Side-chain changes in a minibinder against precorrin-2 dehydrogenase

The target was precorrin-2 dehydrogenase from a Tissierellia bacterium.

Target sequence: MRYPMMVDLSEKIVKIMGGGEVARRKGLALRKYCNHLYVIAPEINRDLEFANCIYSEVKEEHLNDADFVIICTNNESINERLAAACKERNIWYLLASDEKNSEIIFPGVLDLGELQFCVTTNGAYPALARQIKEDALIKYMKYDMEYLKELKTFRKIVIDNNLDKQLLYDVLDLNVEELKEYIGRYK

Starting binder sequence: MTMQERRVYLAKAQLEFLEGKGNLSDSEKKVIEALKKYIAGELSNDEFLDASKDNPSSYLIVSFILSD

Computed backbone of the complex, before any changes:
């Protein structure tokens, strides 16, 4: 069973084997998290041009130096060989055609900047995971980057001045303008 | 609701939040304009993705389009 964890991909070498619609969606999803994204395929969707594109048939040598491989070619025989090679070489892989046998999967992600939600039912009920993600957006979208910046400031004030830690909870009902005003009383 | 109707509902919620928020960033102002067009049906999902791919404020709706 896969353990849910947050992974820093910023300095990892991530390679997408494939250039179609699945590759496009995976590549766009990783764009802001991965600094070393490669896409290998004979034809590559133009939306992936921000990545390091190698216009070639996928070969096992393309797995060299990869930390994480996303396998989504249109040829299942090639996909199965790439997955077997990744497993033999101890390279983490996502097999898009068969996520049940993937070492890594992408959960449903809602990223508010500092606050991140990850939701998966491990394929049991994708509609439930999507519904929970929708509900989280509606309920928590106020806790964006700006709000969390103010919360960090307030938390430091509470700690540095030994204030009542219940205050850390009391402020969470405020909107960002009310929060800034409230914090200003302690500066 | 259809999946597109769900996305439009979320886009309306985000637009309402942003329009009620003070001191909007340049990226937030840009995403407001894209959200209005998306809600009005003037942008397809692909057109919204293209308009939004480098805008961190648009990532909320983009994440749904990409996962659907």
């Amino acid at each position: 069973m896969r353990y849910p964890m947050m992974v820093d991909l910023s300095e990892k070498i991530v390679k997408i084997m494939g250039g179609g619609e699945v590759a496009r969606r995976k590549g766009l999803a990783l764009r802001k998290y991965c600094n070393h994204l490669y896409v290998i395929a004979p034809e590559i969707n133009r939306d992936l041009e921000f990545a390091n594109c190698i216009y070639s048939e996928v070969k096992e040598e393309h797995l060299n130096d990869a930390d994480f491989v996303i396998i989504c070619t249109n040829n299942e025989s090639i996909n199965e060989r790439l997955a077997a090679a990744c497993k033999e070489r101890n390279i983490w892989y996502l097999l898009a055609s068969d996520e049940k046998n993937s070492e890594i999967i992408f959960p449903g992600v809602l990223d508010l900047g500092e606050l991140q939600f990850c939701v998966t039912t491990n394929g049991a009920y994708p509609a439930l995971a999507r519904q929970i993600k929708e509900d989280a957006l509606i309920k928590y979208m106020k806790y964006d980057m700006e709000y969390l910046k103010e919360l960090k400031t307030f938390r430091k004030i509470v700690i540095d001045n030994n204030l009542d830690k219940q205050l850390l909870y009391d402020v969470l009902d405020l909107n960002v303008e009310e929060l800034k005003e409230y914090i200003g009383r302690y500066k | 609701m259809t999946m597109q109707e769900r996305r439009v509902y979320l886009a309306k919620a985000q637009l309402e939040f942003l329009e009620g928020k003070g001191n909007l960033s340049d990226s937030e102002k840009k995403v407001i304009e894209a959200l209005k067009k998306y809600i009005a049906g003037e942008l397809s999902n692909d057109e919204f993705l293209d308009a939004s791919k480098d805008n961190p404020s648009s990532y909320l709706i983009v994440s749904f389009i990409l996962s659907d």

Every structure and binding effect described here was predicted by computation, not measured.

The L10Y variant was predicted to bind far less strongly than the starting binder, which remained the working design. In the binder's first helix, L10 had rested against target E134 and I138. With tyrosine, the binder could not be placed reliably, so there were no new contacts to interpret. The ring may have been too bulky for the site.

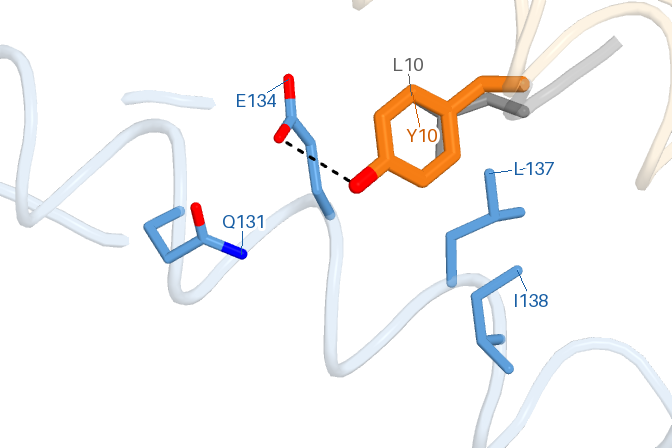
L10Y, with the old side chain in gray, the new one in orange, and target Q131, E134, L137 and I138 in blue. Each close-up shows one of several predicted models, with close polar atoms joined by dashes; the text counts only contacts that most of the models share.

When I65Y modified the fourth helix, predicted affinity fell sharply. The backbone of I65 had hydrogen-bonded to target R25, whereas tyrosine lay against target R130 and hydrogen-bonded to E134. Contacts appeared elsewhere, but binder D46 and D54 lost their salt bridges to target R24 and R31. Accommodating the ring seemingly cost more than it returned.

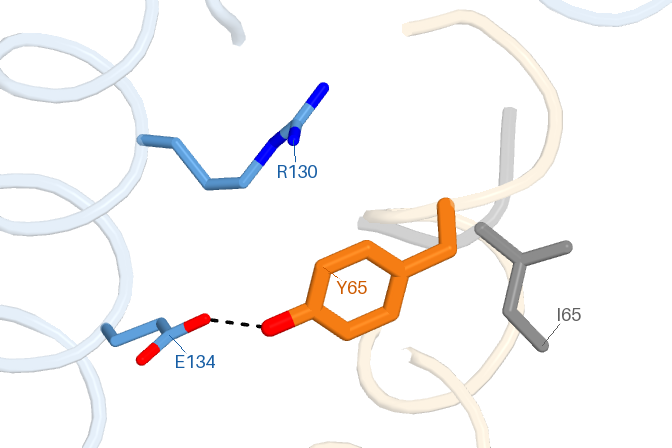
I65Y with target R130 and E134.

The binder was changed by N23K, and modelled binding improved. Both asparagine and lysine at this loop position only grazed target E177, and binder D54 and I65 lost their links to target R31 and R25. The contacts did not explain the gain, although longer-range attraction between lysine and glutamate was possible. N23K entered the working design.

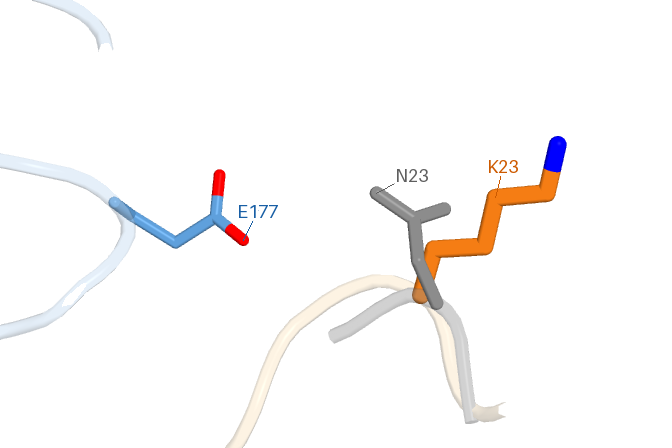
N23K with target E177.

The binder bearing I61K outperformed the working design in predicted binding. In the fourth helix, I61 had scarcely reached target L137. The binder now shifted, and lysine lay along target L112, L137 and M141 while forming a salt bridge with D144. Lysine plausibly suited this site because its hydrocarbon stem could cover a nonpolar patch and deliver a positive charge to the acidic edge. The mutation was kept.

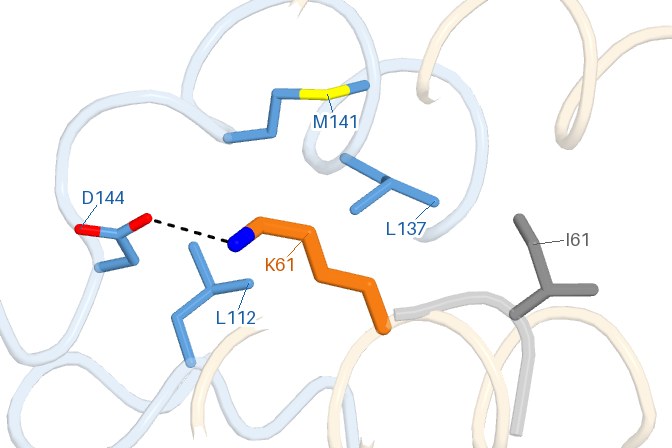
I61K with target L112, L137, M141 and D144, the old binder laid onto the new pose.

The S57D variant was predicted to bind more strongly. Serine, in the fourth helix, had touched target D144. Aspartate contacted both D144 and M145 and hydrogen-bonded to the target backbone at M145 and E146, while binder K61 gained a hydrogen bond to the backbone of target M141. A carboxylate is a good acceptor for backbone amides, and these bonds apparently outweighed repulsion from target D144 and E146. S57D joined N23K and I61K in the working design.

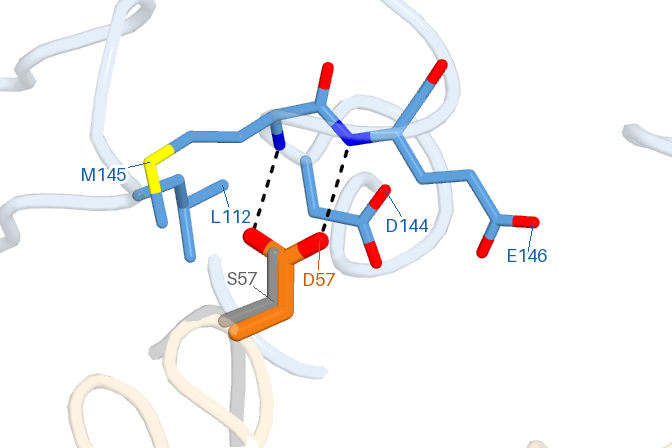
S57D with target D144, M145 and E146.

With F17Y in the first helix, computed affinity held about steady. Tyrosine sat against target M141 and K142 just as phenylalanine had, suggesting that the shared ring did the work and the hydroxyl added little. The working design retained F17.

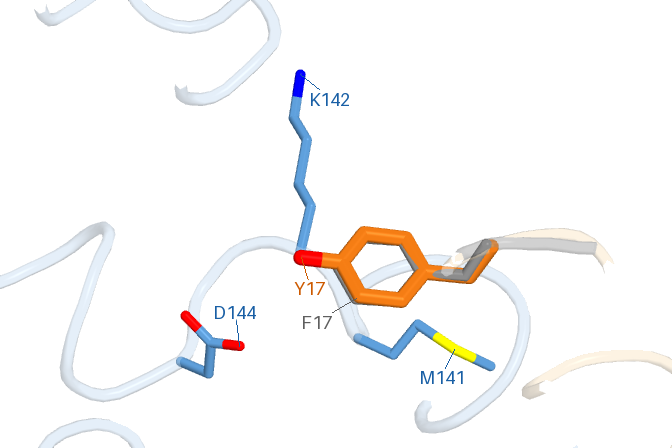
F17Y with target M141, K142 and D144.

Changing the binder by E28D had essentially no net effect on predicted binding. In the second helix, E28 had lain near the similarly charged target E146, and the shorter aspartate made no lasting contact with the target. Any repulsion relieved was presumably minor, and the mutation was not adopted.

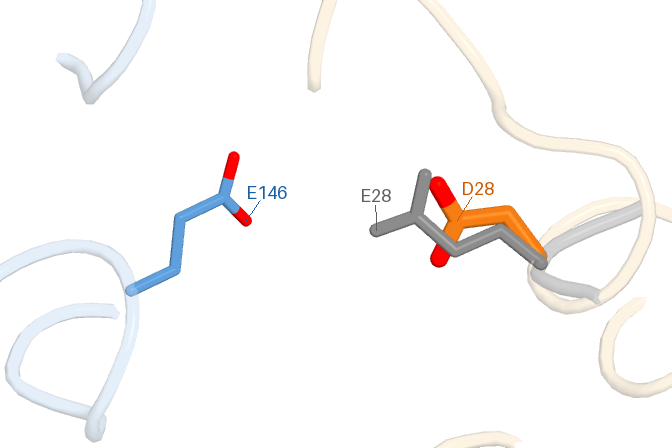
E28D with target E146.

The binder bearing K61G was predicted to underperform the working design by a wide margin. Glycine gave up the lysine's nonpolar contacts, its salt bridge to target D144 and its hydrogen bond to target M141. The binder moved, and its D57 lost the bond to the backbone of target M145. K61 thus appeared to support neighboring interactions as well as its own, though glycine may also have weakened the helix.

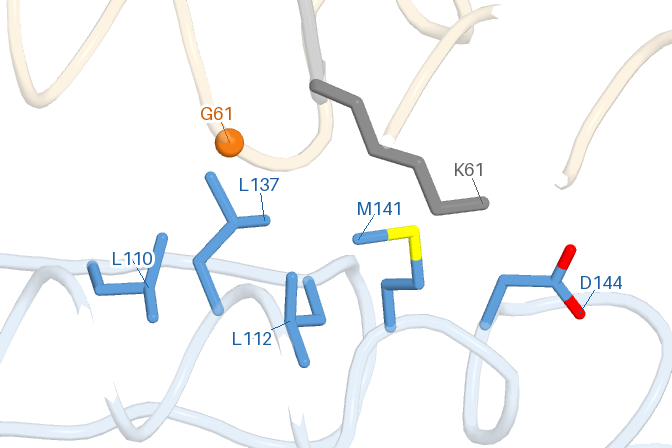
K61G with target L112, L137, M141 and D144.

The F64I variant was expected to bind much less strongly. From the fourth helix, F64 had spanned target L110, R130, K133, E134 and L137, with a backbone hydrogen bond to R130. Isoleucine kept only L110, K133 and L137, and the binder settled into a different position. The short, branched side chain evidently could not fill the space occupied by the ring, and F64 stayed.

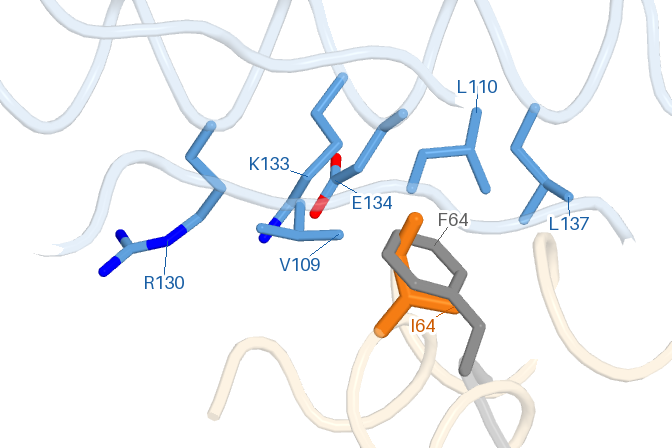
F64I with target L110, R130, K133, E134 and L137.

When L10F modified the binder, expected affinity dropped steeply. Phenylalanine preserved the leucine's contacts with target E134 and I138 and added L137. However, binder K61 lost its hold on L137 and its hydrogen bond to target M141, and binder R6 lost its hydrogen bond to target Q131. Together with L10Y, this suggested that an aromatic ring here crowded the surrounding interface. Leucine was retained.

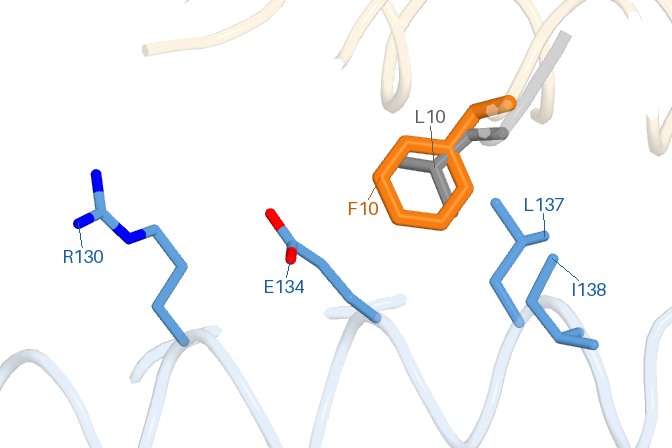
L10F with target E134, L137 and I138.

The binder was altered by A13M, and modelled binding was about unchanged. Alanine, in the first helix, had only brushed target I138 and M141, whereas methionine made fuller contact with I138. Binder Y9 and L10 already met that residue, perhaps leaving little surface to bury. The mutation was set aside.

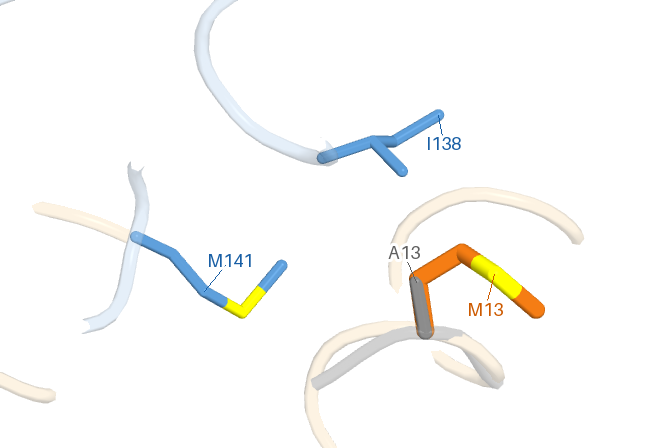
A13M with target I138 and M141.

The binder bearing L60R performed much like the working design in the predictions. Arginine maintained this fourth-helix position's contact with target L112 and extended to G113. Its long stem probably stood in for leucine, while its charge found no salt-bridge partner. L60 was left in place.

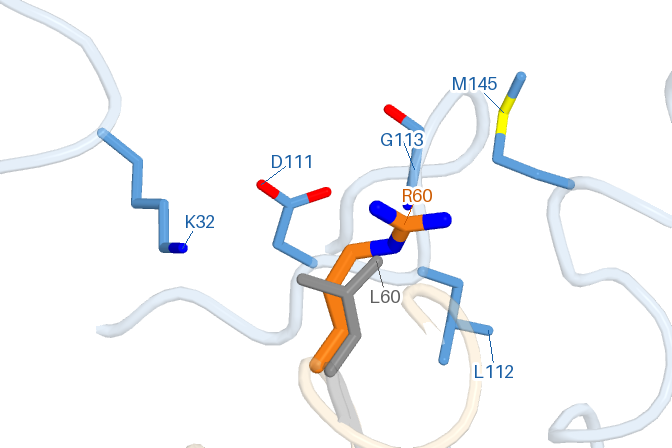
L60R with target L112 and G113.

The I65T variant was expected to bind far less strongly. In the working design, I65 only skimmed target R130 and L137, yet threonine left the complex without a dependable predicted arrangement. Such light contacts did not account for the loss. Since tyrosine had also fared badly, isoleucine may have been needed to support the binder's own fold.

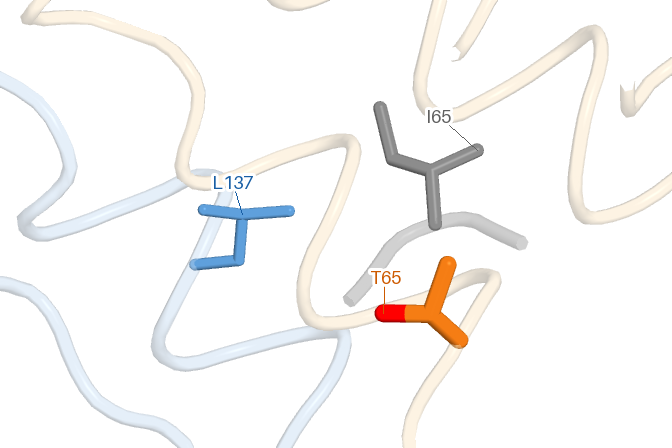
I65T with target L137, the variant laid onto the earlier design's pose.

With F64L, predicted affinity fell, though less than it had with isoleucine. Leucine reached target L110 and L137 but surrendered the ring's contacts with R130, K133 and E134, and binder S67 lost its hydrogen bonding to target R130. Both aliphatic replacements implied that hydrophobicity alone was insufficient here, and that the ring's size and shape mattered.

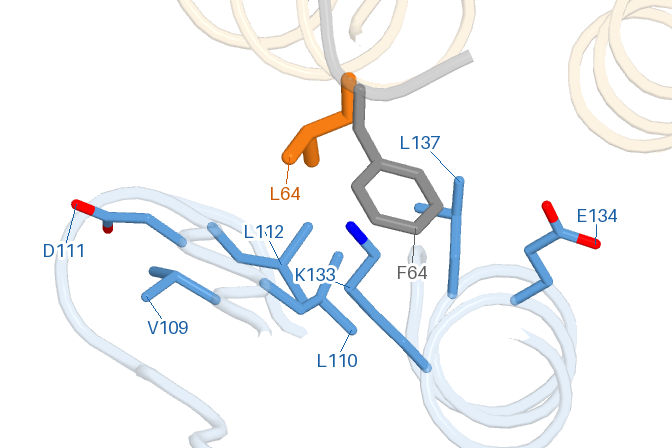
F64L with target L110, K133, E134 and L137.

The binder was changed by D57K, and a severe impairment of computed binding followed. Lysine formed salt bridges with target D144 and E146 but lacked the aspartate's hydrogen bonds to the backbone of M145 and E146. Binder K61 also lost its bond to target M141. At this site, satisfying the target's backbone seemed to matter more than complementing its charge, and D57 stayed.

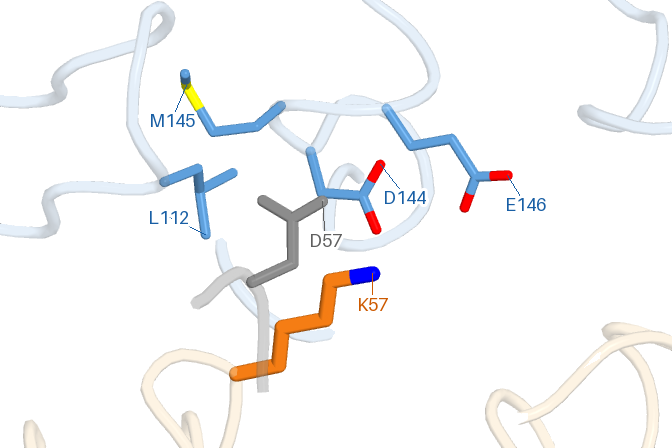
D57K with target D144, M145 and E146.

The binder bearing D57H fell far short of the working design in predicted binding. Histidine lay against target D144, M145 and E146 and removed the close approach of like charges, but it too missed the backbone hydrogen bonds. This strengthened the inference that those bonds were the source of the aspartate's advantage.

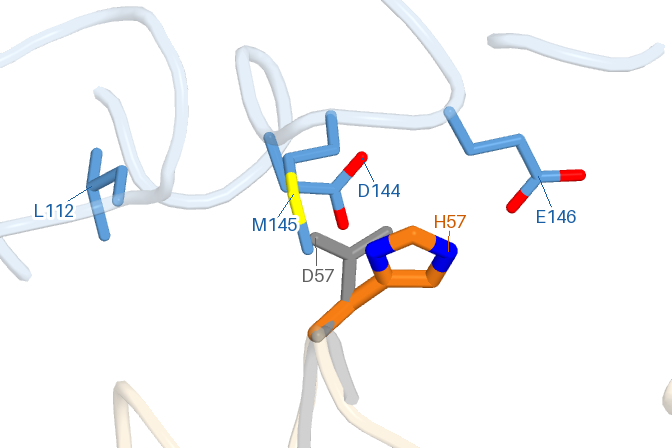
D57H with target D144, M145 and E146.

The F17I variant was predicted to bind much more weakly. Isoleucine kept the ring's contact with target M141 but not with K142. The binder shifted, and its L10 parted from target I138. Because tyrosine had been tolerated, an aromatic ring here likely helped to seat the first helix.

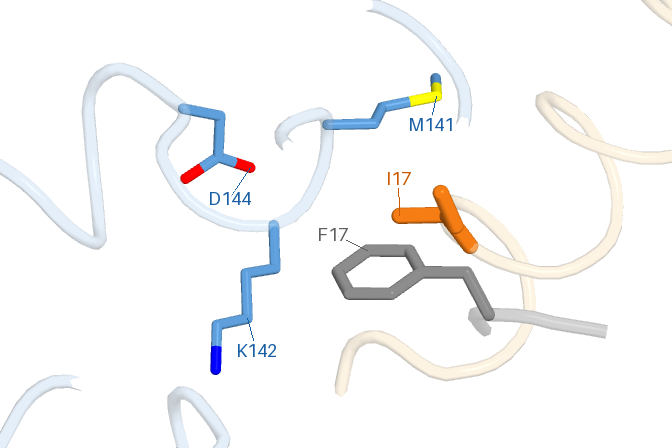
F17I with target M141, K142 and D144.

The best design overall was N23K+I61K+S57D. It was predicted to bind far better than the starting binder, and its interface was modelled with confidence.

Final binder sequence: MTMQERRVYLAKAQLEFLEGKGKLSDSEKKVIEALKKYIAGELSNDEFLDASKDNPDSYLKVSFILSD

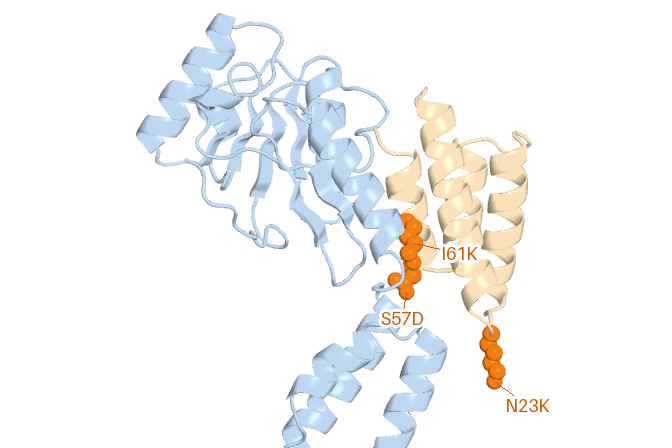
The whole final complex, with the target in pale blue, the binder in pale orange, and the side chains changed by N23K+I61K+S57D as orange spheres.

The predictions favored a binder that engaged this target mainly through its first and fourth helices. On the fourth, they favored aspartate at 57 to bond with the backbone of target M145 and E146, lysine at 61 to cross target L112, L137 and M141 and pair with D144, and phenylalanine at 64 to span target L110 and the helix from R130 to L137. On the first, they favored leucine at 10 against target E134 and I138, and an aromatic ring at 17 against target M141 and K142. Lysine at binder position 23 and isoleucine at 65 were also preferred, despite little direct contact, while positions 13, 28 and 60 tolerated the mutations tried without benefit.

The binder changes to avoid, by these predictions, were aromatic rings at 10, aliphatic substitutes for the rings at 17 and 64, glycine at 61, and tyrosine or threonine at 65. So were lysine and histidine at 57, where neither salt bridges nor added surface contact appeared to make up for lost hydrogen bonds to the target's backbone.